An acidic protein surface poses a chemical problem: its carboxylates are comfortable in water, so a binder must offer them good partners while covering the small nonpolar patches between them. The surface here belongs to an acyl carrier protein from Enterobacterales, and the binder is a 118-residue nanobody. All structures and binding changes below are computed, and only experiments could confirm them.

Target: MDFNGILALLTDIGIPEEVLGDADGSWHLRSDLALSSAETVALQAQLQPLVGGPVSLWGGQDFTLDDLVALVNGTEKAGVS

Starting nanobody: QVQLVQSGGGLVQAGGSLRLSCAASVRAFRYLNLGWYRQAPGKQRELVADIDTDDRTNYADSGKGRFTISRDNAKNTVYLQMNRLKPEDTAVYYCHAQPFYSDGPEAWGQGTQVTVSS

Structure prediction before any mutation:
Amino acid sequence: MDFNGILALLTDIGIPEEVLGDADGSWHLRSDLALSSAETVALQAQLQPLVGGPVSLWGGQDFTLDDLVALVNGTEKAGVS
Amino acid sequence: QVQLVQSGGGLVQAGGSLRLSCAASVRAFRYLNLGWYRQAPGKQRELVADIDTDDRTNYADSGKGRFTISRDNAKNTVYLQMNRLKPEDTAVYYCHAQPFYSDGPEAWGQGTQVTVSS
């Protein structure tokens, strides 16, 4: 899954395409996109089948969109975990 | 989480002017509904002014005609221009932000004291 695939997931949880059209991989979920707790939970649910297991976006780390691409692709590459 | 950092404020004589500033650390700034609130000692926090993503503004009666909210999306900053200040305007002023597309957590600035002496 590439960057545009991650944007599609964000659109599915309710982030407008106009907001995402300005984004790049360096944007943070909380400090740049201002994701709420509910949006974070929805995004976790969307990522879980792609990652093949539990996904946690909570905690001290504010993930970037590139981090999400790597998370999904790292699981698919089998050697990352 | 959106971080809001306020500046401006201070002590001013009645009839004077102040401009409050609030800078956001979010790149989606232009998609935030923004506002200014104030809280005087012993009172509830009350809306002063707000501005939406289409630059539509709304003002509480207490500051209407004297206060102007504006936003500068290039600087990620919202302003409150306060003219003809009265002692009754003395309060801690807070900026507020919320994405137009989300019911998520509101962001609040740290507060800026405004004191208007007679």
């Amino acid at each position: 899954m590439d960057f545009n695939g991650i944007l599609a997931l964000l659109t599915d949880i309710g982030i407008p395409e106009e907001v995402l059209g300005d984004a790049d991989g360096s944007w943070h979920l909380r400090s740049d996109l201002a994701l709420s707790s509910a949006e974070t939970v929805a995004l976790q649910a969307q990522l879980q089948p792609l990652v093949g297991g539990p996904v946690s976006l909570w905690g001290g780390q504010d993930f970037t969109l590139d981090d999400l691409v790597a998370l999904v692709n790292g699981t698919e590459k089998a050697g990352v975990s | 989480q959106v971080q809001l950092v306020q500046s401006g404020g201070g002590l001013v004589q009645a009839g004077g002017s102040l401009r409050l500033s609030c800078a956001a650390s979010v790149r989606a700034f232009r998609y935030l509904n923004l506002g200014w609130y104030r809280q005087a000692p012993g009172k509830q926090r009350e809306l002063v002014a707000d501005i939406d993503t289409d630059d539509r503004t709304n003002y509480a009666d207490s500051g209407k005609g004297r206060f102007t909210i504006s936003r500068d999306n290039a600087k990620n900053t919202v302003y409150l221009q306060m003219n003809r200040l009265k002692p009754e305007d003395t309060a801690v002023y807070y900026c507020h932000a919320q994405p137009f597309y989300s019911d998520g957590p509101e962001a609040w600035g740290q507060g800026t004291q405004v004191t208007v002496s007679s």

Numbering runs sequentially along each chain, without an antibody scheme. Mutations are always in the nanobody, which approaches mainly through its CDR1 and CDR3 loops. Each mutant is built on, and compared with, the best design so far.

R27F+Y31K changes two CDR1 residues. R27 forms a salt bridge with target D32, hydrogen-bonds to target S26 and lies against target W27, while Y31 rests on target E18 and V19 and hydrogen-bonds to target D22 and the E18 backbone. Computed binding goes down. No reliable pose emerges, so neither mutation can be singled out.

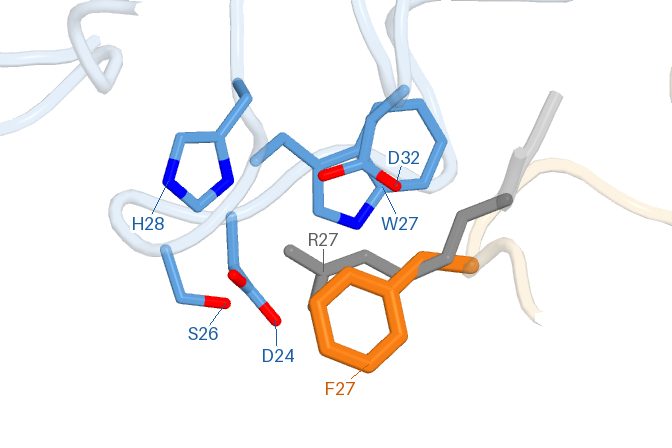
R27F near target S26, W27 and D32, with the old side chain gray, the new one orange and target residues blue. Only one of the repeated predictions is pictured each time, with dashes for its possible hydrogen bonds; the text counts only contacts that most of the models share.

P105I replaces a CDR3 proline that leans on target S36. Computed binding holds steady. Isoleucine makes the same contact, while nanobody P99 loses touch with target A34. The proline ring seems to offer nothing special.

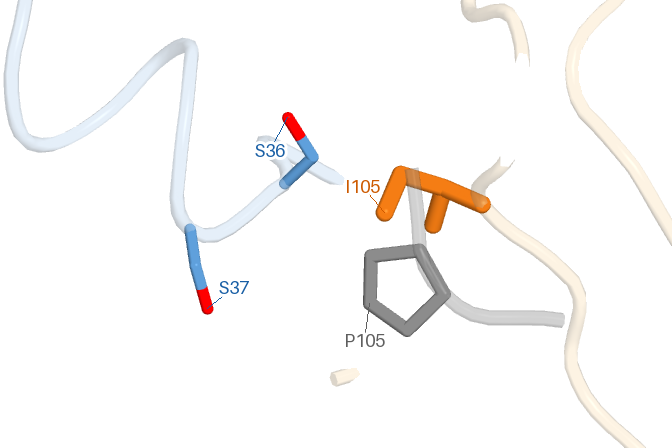
P105I beside target S36 and S37.

P105G removes the side chain lying against target S36. Computed binding goes up, and the mutation is kept. Glycine only grazes target A34 and S36, so added contact cannot explain the gain. Less bulk or a freer backbone may let the loop settle.

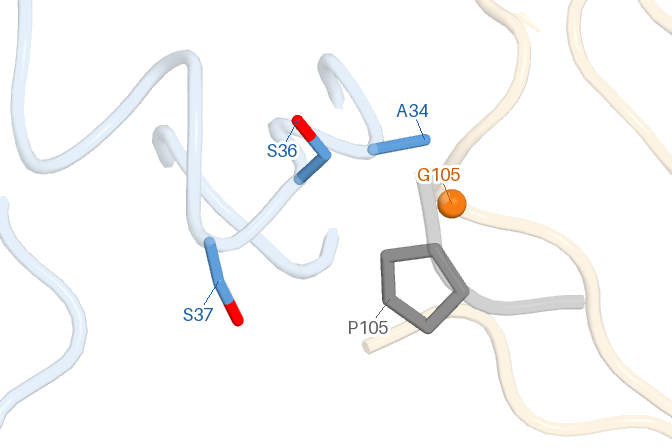
P105G with target A34, S36 and S37.

In V26Y+Y101L, the CDR1 valine being replaced touches target S31 and D32. Y101, in CDR3, covers the nonpolar target residues I15, P16 and V19 and hydrogen-bonds to the backbone of target L33. Computed binding goes down sharply, leaving no trustworthy pose. Leucine may cover that patch poorly, or tyrosine may crowd position 26.

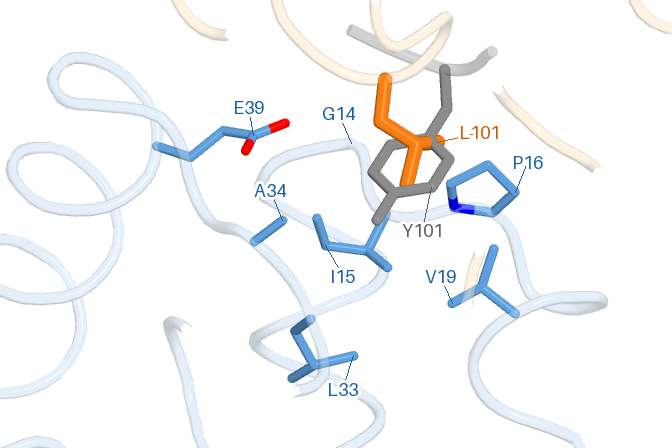
Y101L among target I15, P16, V19 and L33.

Y101W+G104D alters the same tyrosine on the target's nonpolar patch, plus a glycine that brushes target S36. Computed binding goes up, and both are carried forward. W101 still covers the patch and hydrogen-bonds to target E39, whose bond with nanobody S102 disappears. D104 hydrogen-bonds to target S36 and the A38 backbone, and F100 now reaches target E18. Tryptophan's broad ring and NH donor plausibly suit a greasy patch edged by an acid, though aspartate may contribute as much.

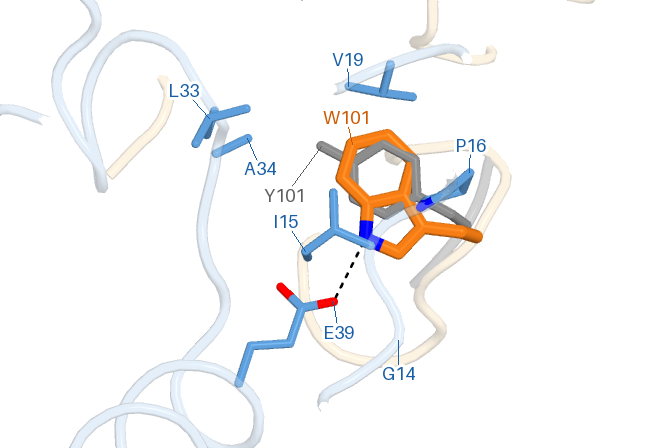
Y101W with target I15, P16, V19 and E39.

R30K+Y31R changes the two nanobody residues that engage target D22, R30 by a salt bridge and Y31 by a hydrogen bond. The result is a large drop in computed binding. The complex cannot be placed with confidence, suggesting that extra positive charge does not suffice even beside these acids.

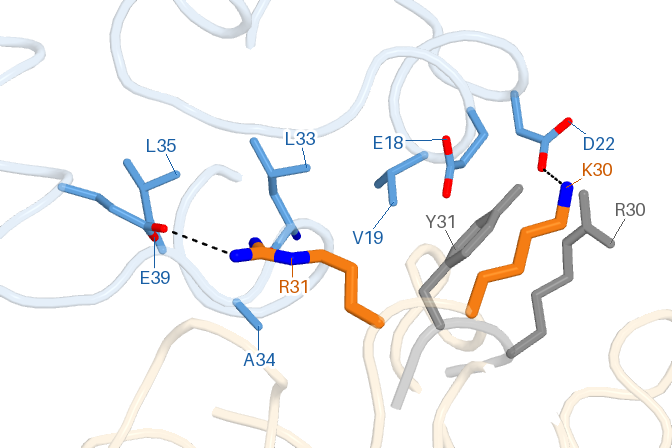
R30K and Y31R near target E18, V19 and D22.

R27G+Y31L removes the arginine spanning target S26, W27 and D32 and the ring lying over target E18, V19 and D22. Computed binding falls steeply. No dependable pose remains, perhaps because neither replacement has a side chain that can hydrogen-bond or offer a flat face.

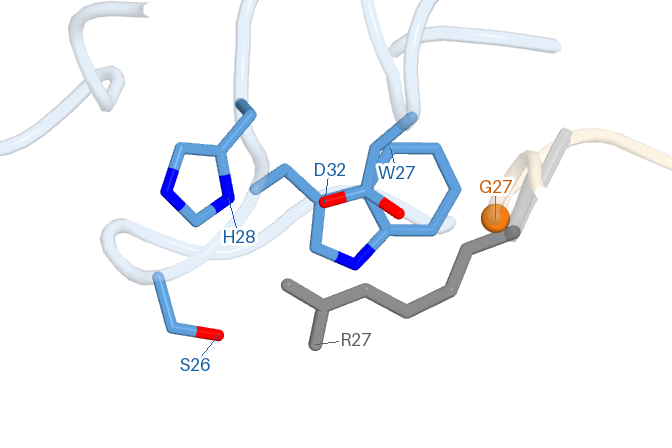
R27G, laid onto the earlier design's pose, with target S26, W27 and D32.

F100V+G105K swaps out a CDR3 ring resting on target P16 and E18 and the glycine skimming target S36. Computed binding goes far down, and the pose becomes uncertain. Valine may be too short to reach, or lysine too bulky where glycine helped.

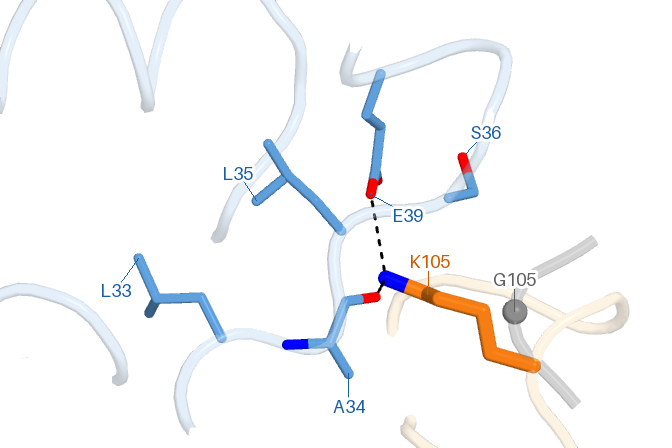
G105K near target A34, S36 and E39.

R27E+A28P acts on neighbours that both hold target D32, R27 through its salt bridge and A28 through a backbone hydrogen bond. Down goes computed binding, by a wide margin. Without a credible pose, the reasons are conjecture: glutamate could repel D32, and proline has no backbone NH to donate.

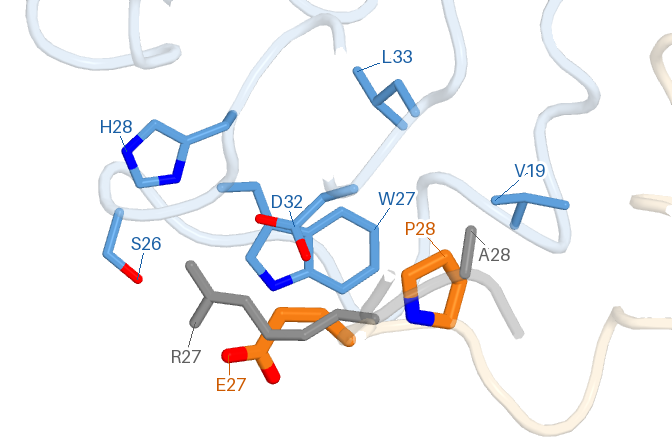
R27E and A28P near target S26, W27 and D32.

D55G changes a CDR2 residue with no lasting target contact. Computed binding is essentially unchanged. Glycine makes no steady contact either, and removing a negative charge this far from the acidic target appears to matter little.

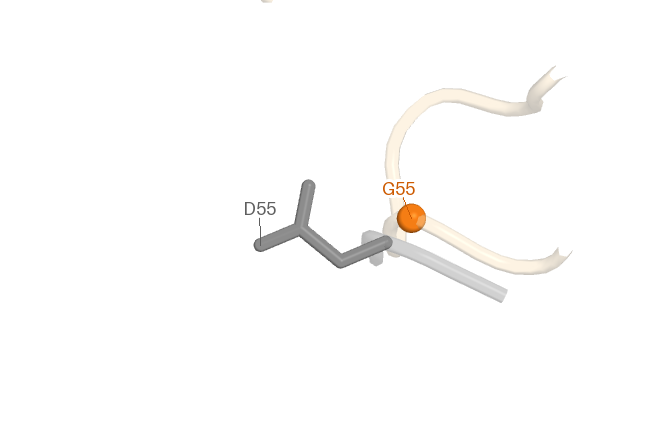
D55G, with no target residue close enough to draw.

R27P+A28G returns to the pair bound along target S26, W27 and D32. There is a heavy loss of computed binding, with no convincing pose. Proline cannot reproduce arginine's side-chain bonds, and both substitutions could reshape the backbone facing D32.

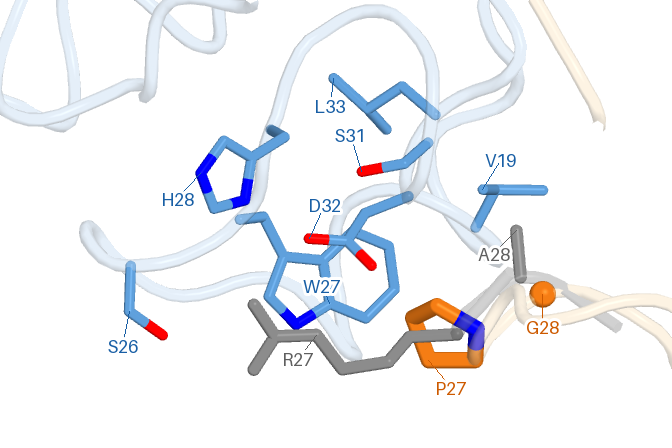
R27P and A28G near target W27, S31 and D32.

R27F+F100M touches both loops, replacing the arginine at target W27 and D32 and the ring on target P16 and E18. Computed binding goes down a long way. The binding mode is unresolved. Phenylalanine could lie against W27 but has no donor for S26, and methionine's part is unknown.

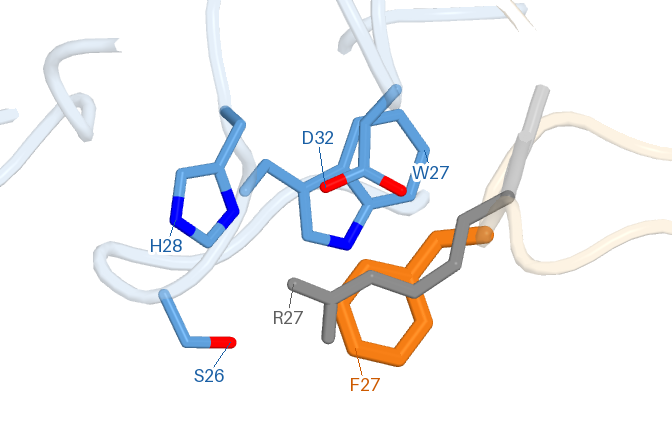
R27F with target S26, W27, H28 and D32.

R27V+Y31R takes away the arginine paired with target D32 and puts one in place of the tyrosine at target E18, V19 and D22. Computed binding drops markedly, and no pose is well supported. Net charge is unchanged, so the shape and placement of these side chains probably matter.

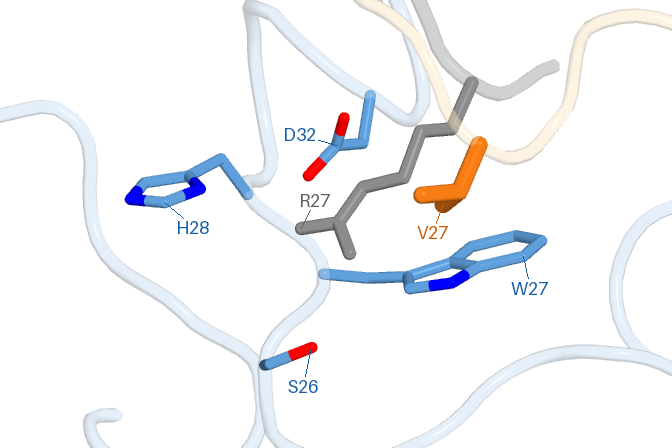
R27V beside target S26, W27 and D32.

D104T+G105P replaces the aspartate bonded to target S36 and the A38 backbone, and restores proline where glycine grazes S36. Computed binding goes down. T104 has no persistent contact, and P105 leans on S36 again. The decline fits both the lost hydrogen bonds and the earlier preference for glycine.

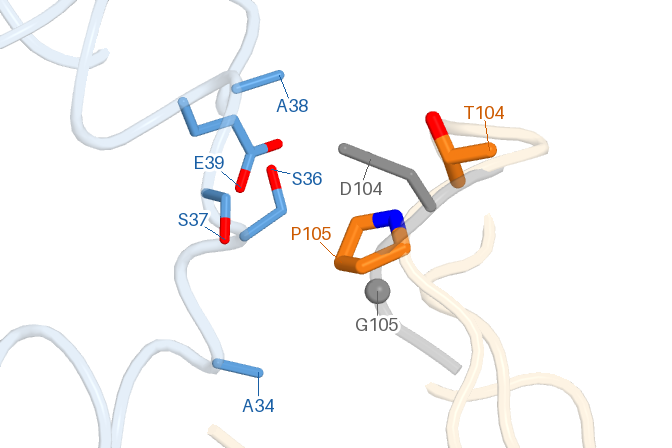
D104T and G105P with target S36, S37 and A38.

F100Y+D103S modifies the ring on target P16 and E18, along with a CDR3 aspartate that has no steady partner. Computed binding goes up, making this the best design so far. Y100 keeps both contacts and adds a hydrogen bond to E18, while S103 stays unengaged. The new hydroxyl is a likely contributor, although shedding a negative charge near an acidic surface could also help.

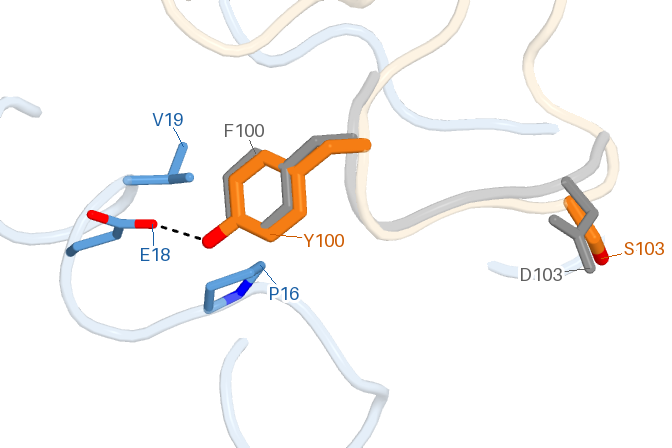
F100Y and D103S near target P16, E18 and V19.

V26A+R27K changes the valine against target S31 and D32 and the arginine at target S26, W27 and D32. Up goes computed binding, and both mutations stay. A26 touches only D32. K27 keeps a hydrogen bond to S26, lies against W27 and D32, and bonds to D32 through its backbone, while nanobody A28 gains contact with W27. The salt bridge is gone, so it appears dispensable. Slimmer side chains may seat the loop better.

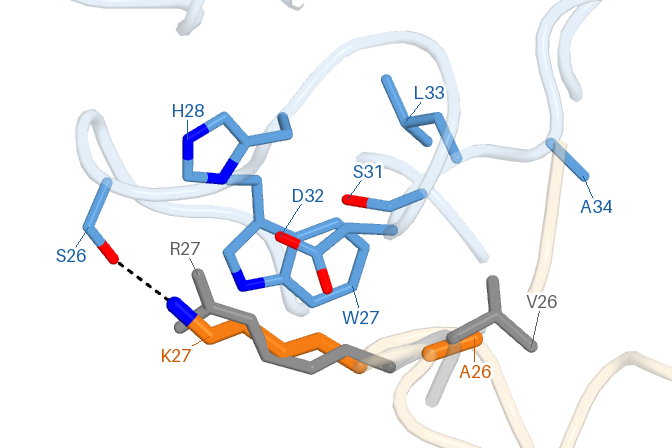
V26A and R27K with target S26, W27, S31 and D32.

Y31F+G105S removes the hydroxyl bonded to target D22 and the E18 backbone, and adds one where glycine skims target A34 and S36. Computed binding stays about level, so neither is adopted. F31 still covers target E18, V19 and D22 without hydrogen bonds. S105 touches S36 and bonds to the A34 backbone, while nanobody A26 loses target D32. The ring may matter more than its hydroxyl at 31, unless serine is compensating.

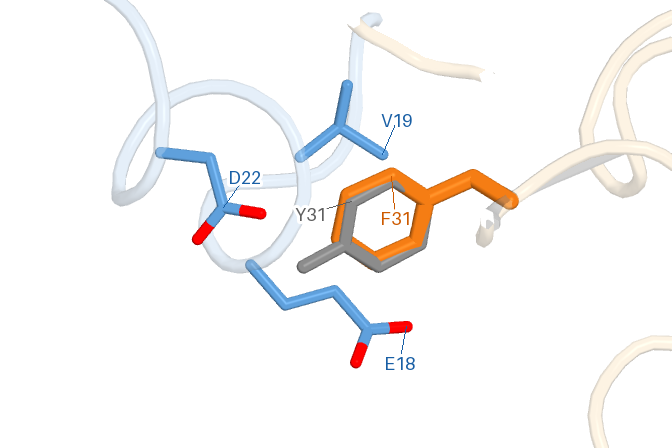
Y31F with target E18, V19 and D22.

A28E+Y31M replaces the alanine that touches target W27 and bonds to the D32 backbone, and the tyrosine over target E18, V19 and D22. Computed binding goes down steeply, with the pose left in doubt. A carboxylate near D32 and the loss of the ring are both plausible causes.

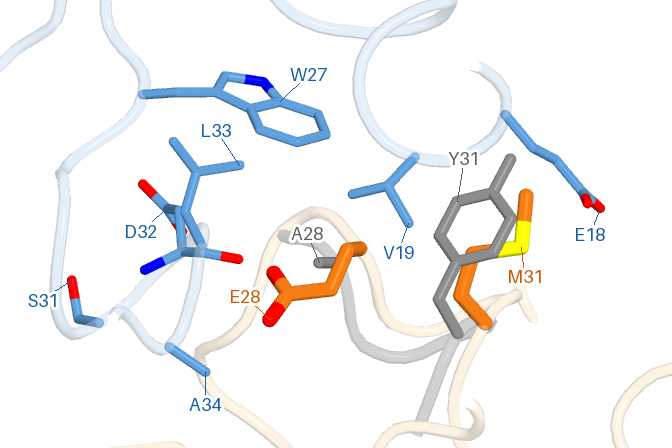
A28E and Y31M near target E18, V19, W27 and D32.

K27N+G105T changes the lysine reaching target S26, W27 and D32, and the glycine beside target A34 and S36. A large fall in computed binding follows. N27 still touches W27 and hydrogen-bonds to D32 but misses S26, while T105 presses on A34 and bonds to its backbone. Nanobody V2 loses contact with A34, A26 loses D32, and A28 loses its backbone bond. The new bonds seem to come at the cost of the surrounding fit.

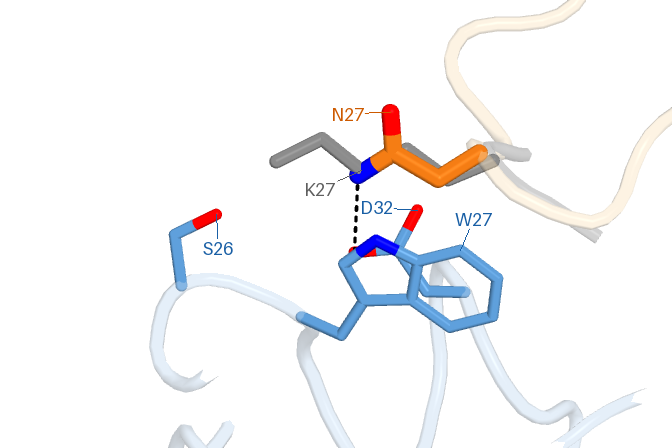
K27N with target S26, W27 and D32.

The best design overall carries V26A+R27K+F100Y+Y101W+D103S+G104D+P105G. Its computed binding is far above that of the start, and its predicted interface is moderately confident.

Final nanobody: QVQLVQSGGGLVQAGGSLRLSCAASAKAFRYLNLGWYRQAPGKQRELVADIDTDDRTNYADSGKGRFTISRDNAKNTVYLQMNRLKPEDTAVYYCHAQPYWSSDGEAWGQGTQVTVSS

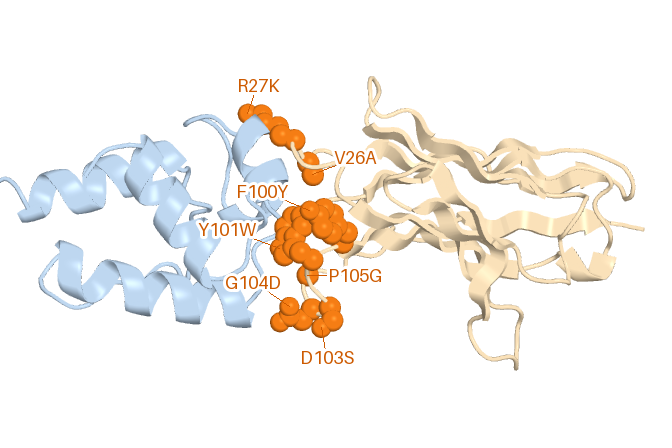
The final complex, with the target pale blue, the nanobody pale orange and side chains that differ from the start as orange spheres.

For this target, the predictions favor aromatic rings on the nonpolar patch and its acidic rim: nanobody W101 over target I15, P16 and V19 with a bond to E39, Y100 against target P16 and E18, and tyrosine, or perhaps phenylalanine, at 31 over target E18, V19 and D22. Along target S26, W27 and D32, they favor a long, basic hydrogen-bond donor at 27, flanked by small residues at 26 and 28. Near target S36, they favor an acceptor such as aspartate at 104 and glycine, or possibly serine, at 105.

They argue against losing the rings at 31, 100 and 101, against short, nonpolar or acidic residues at 27, against proline or glutamate at 28, and against bulk at 105. Apart from the preference for glycine at 105, these lessons rest on paired mutations, so each residue's share remains an inference.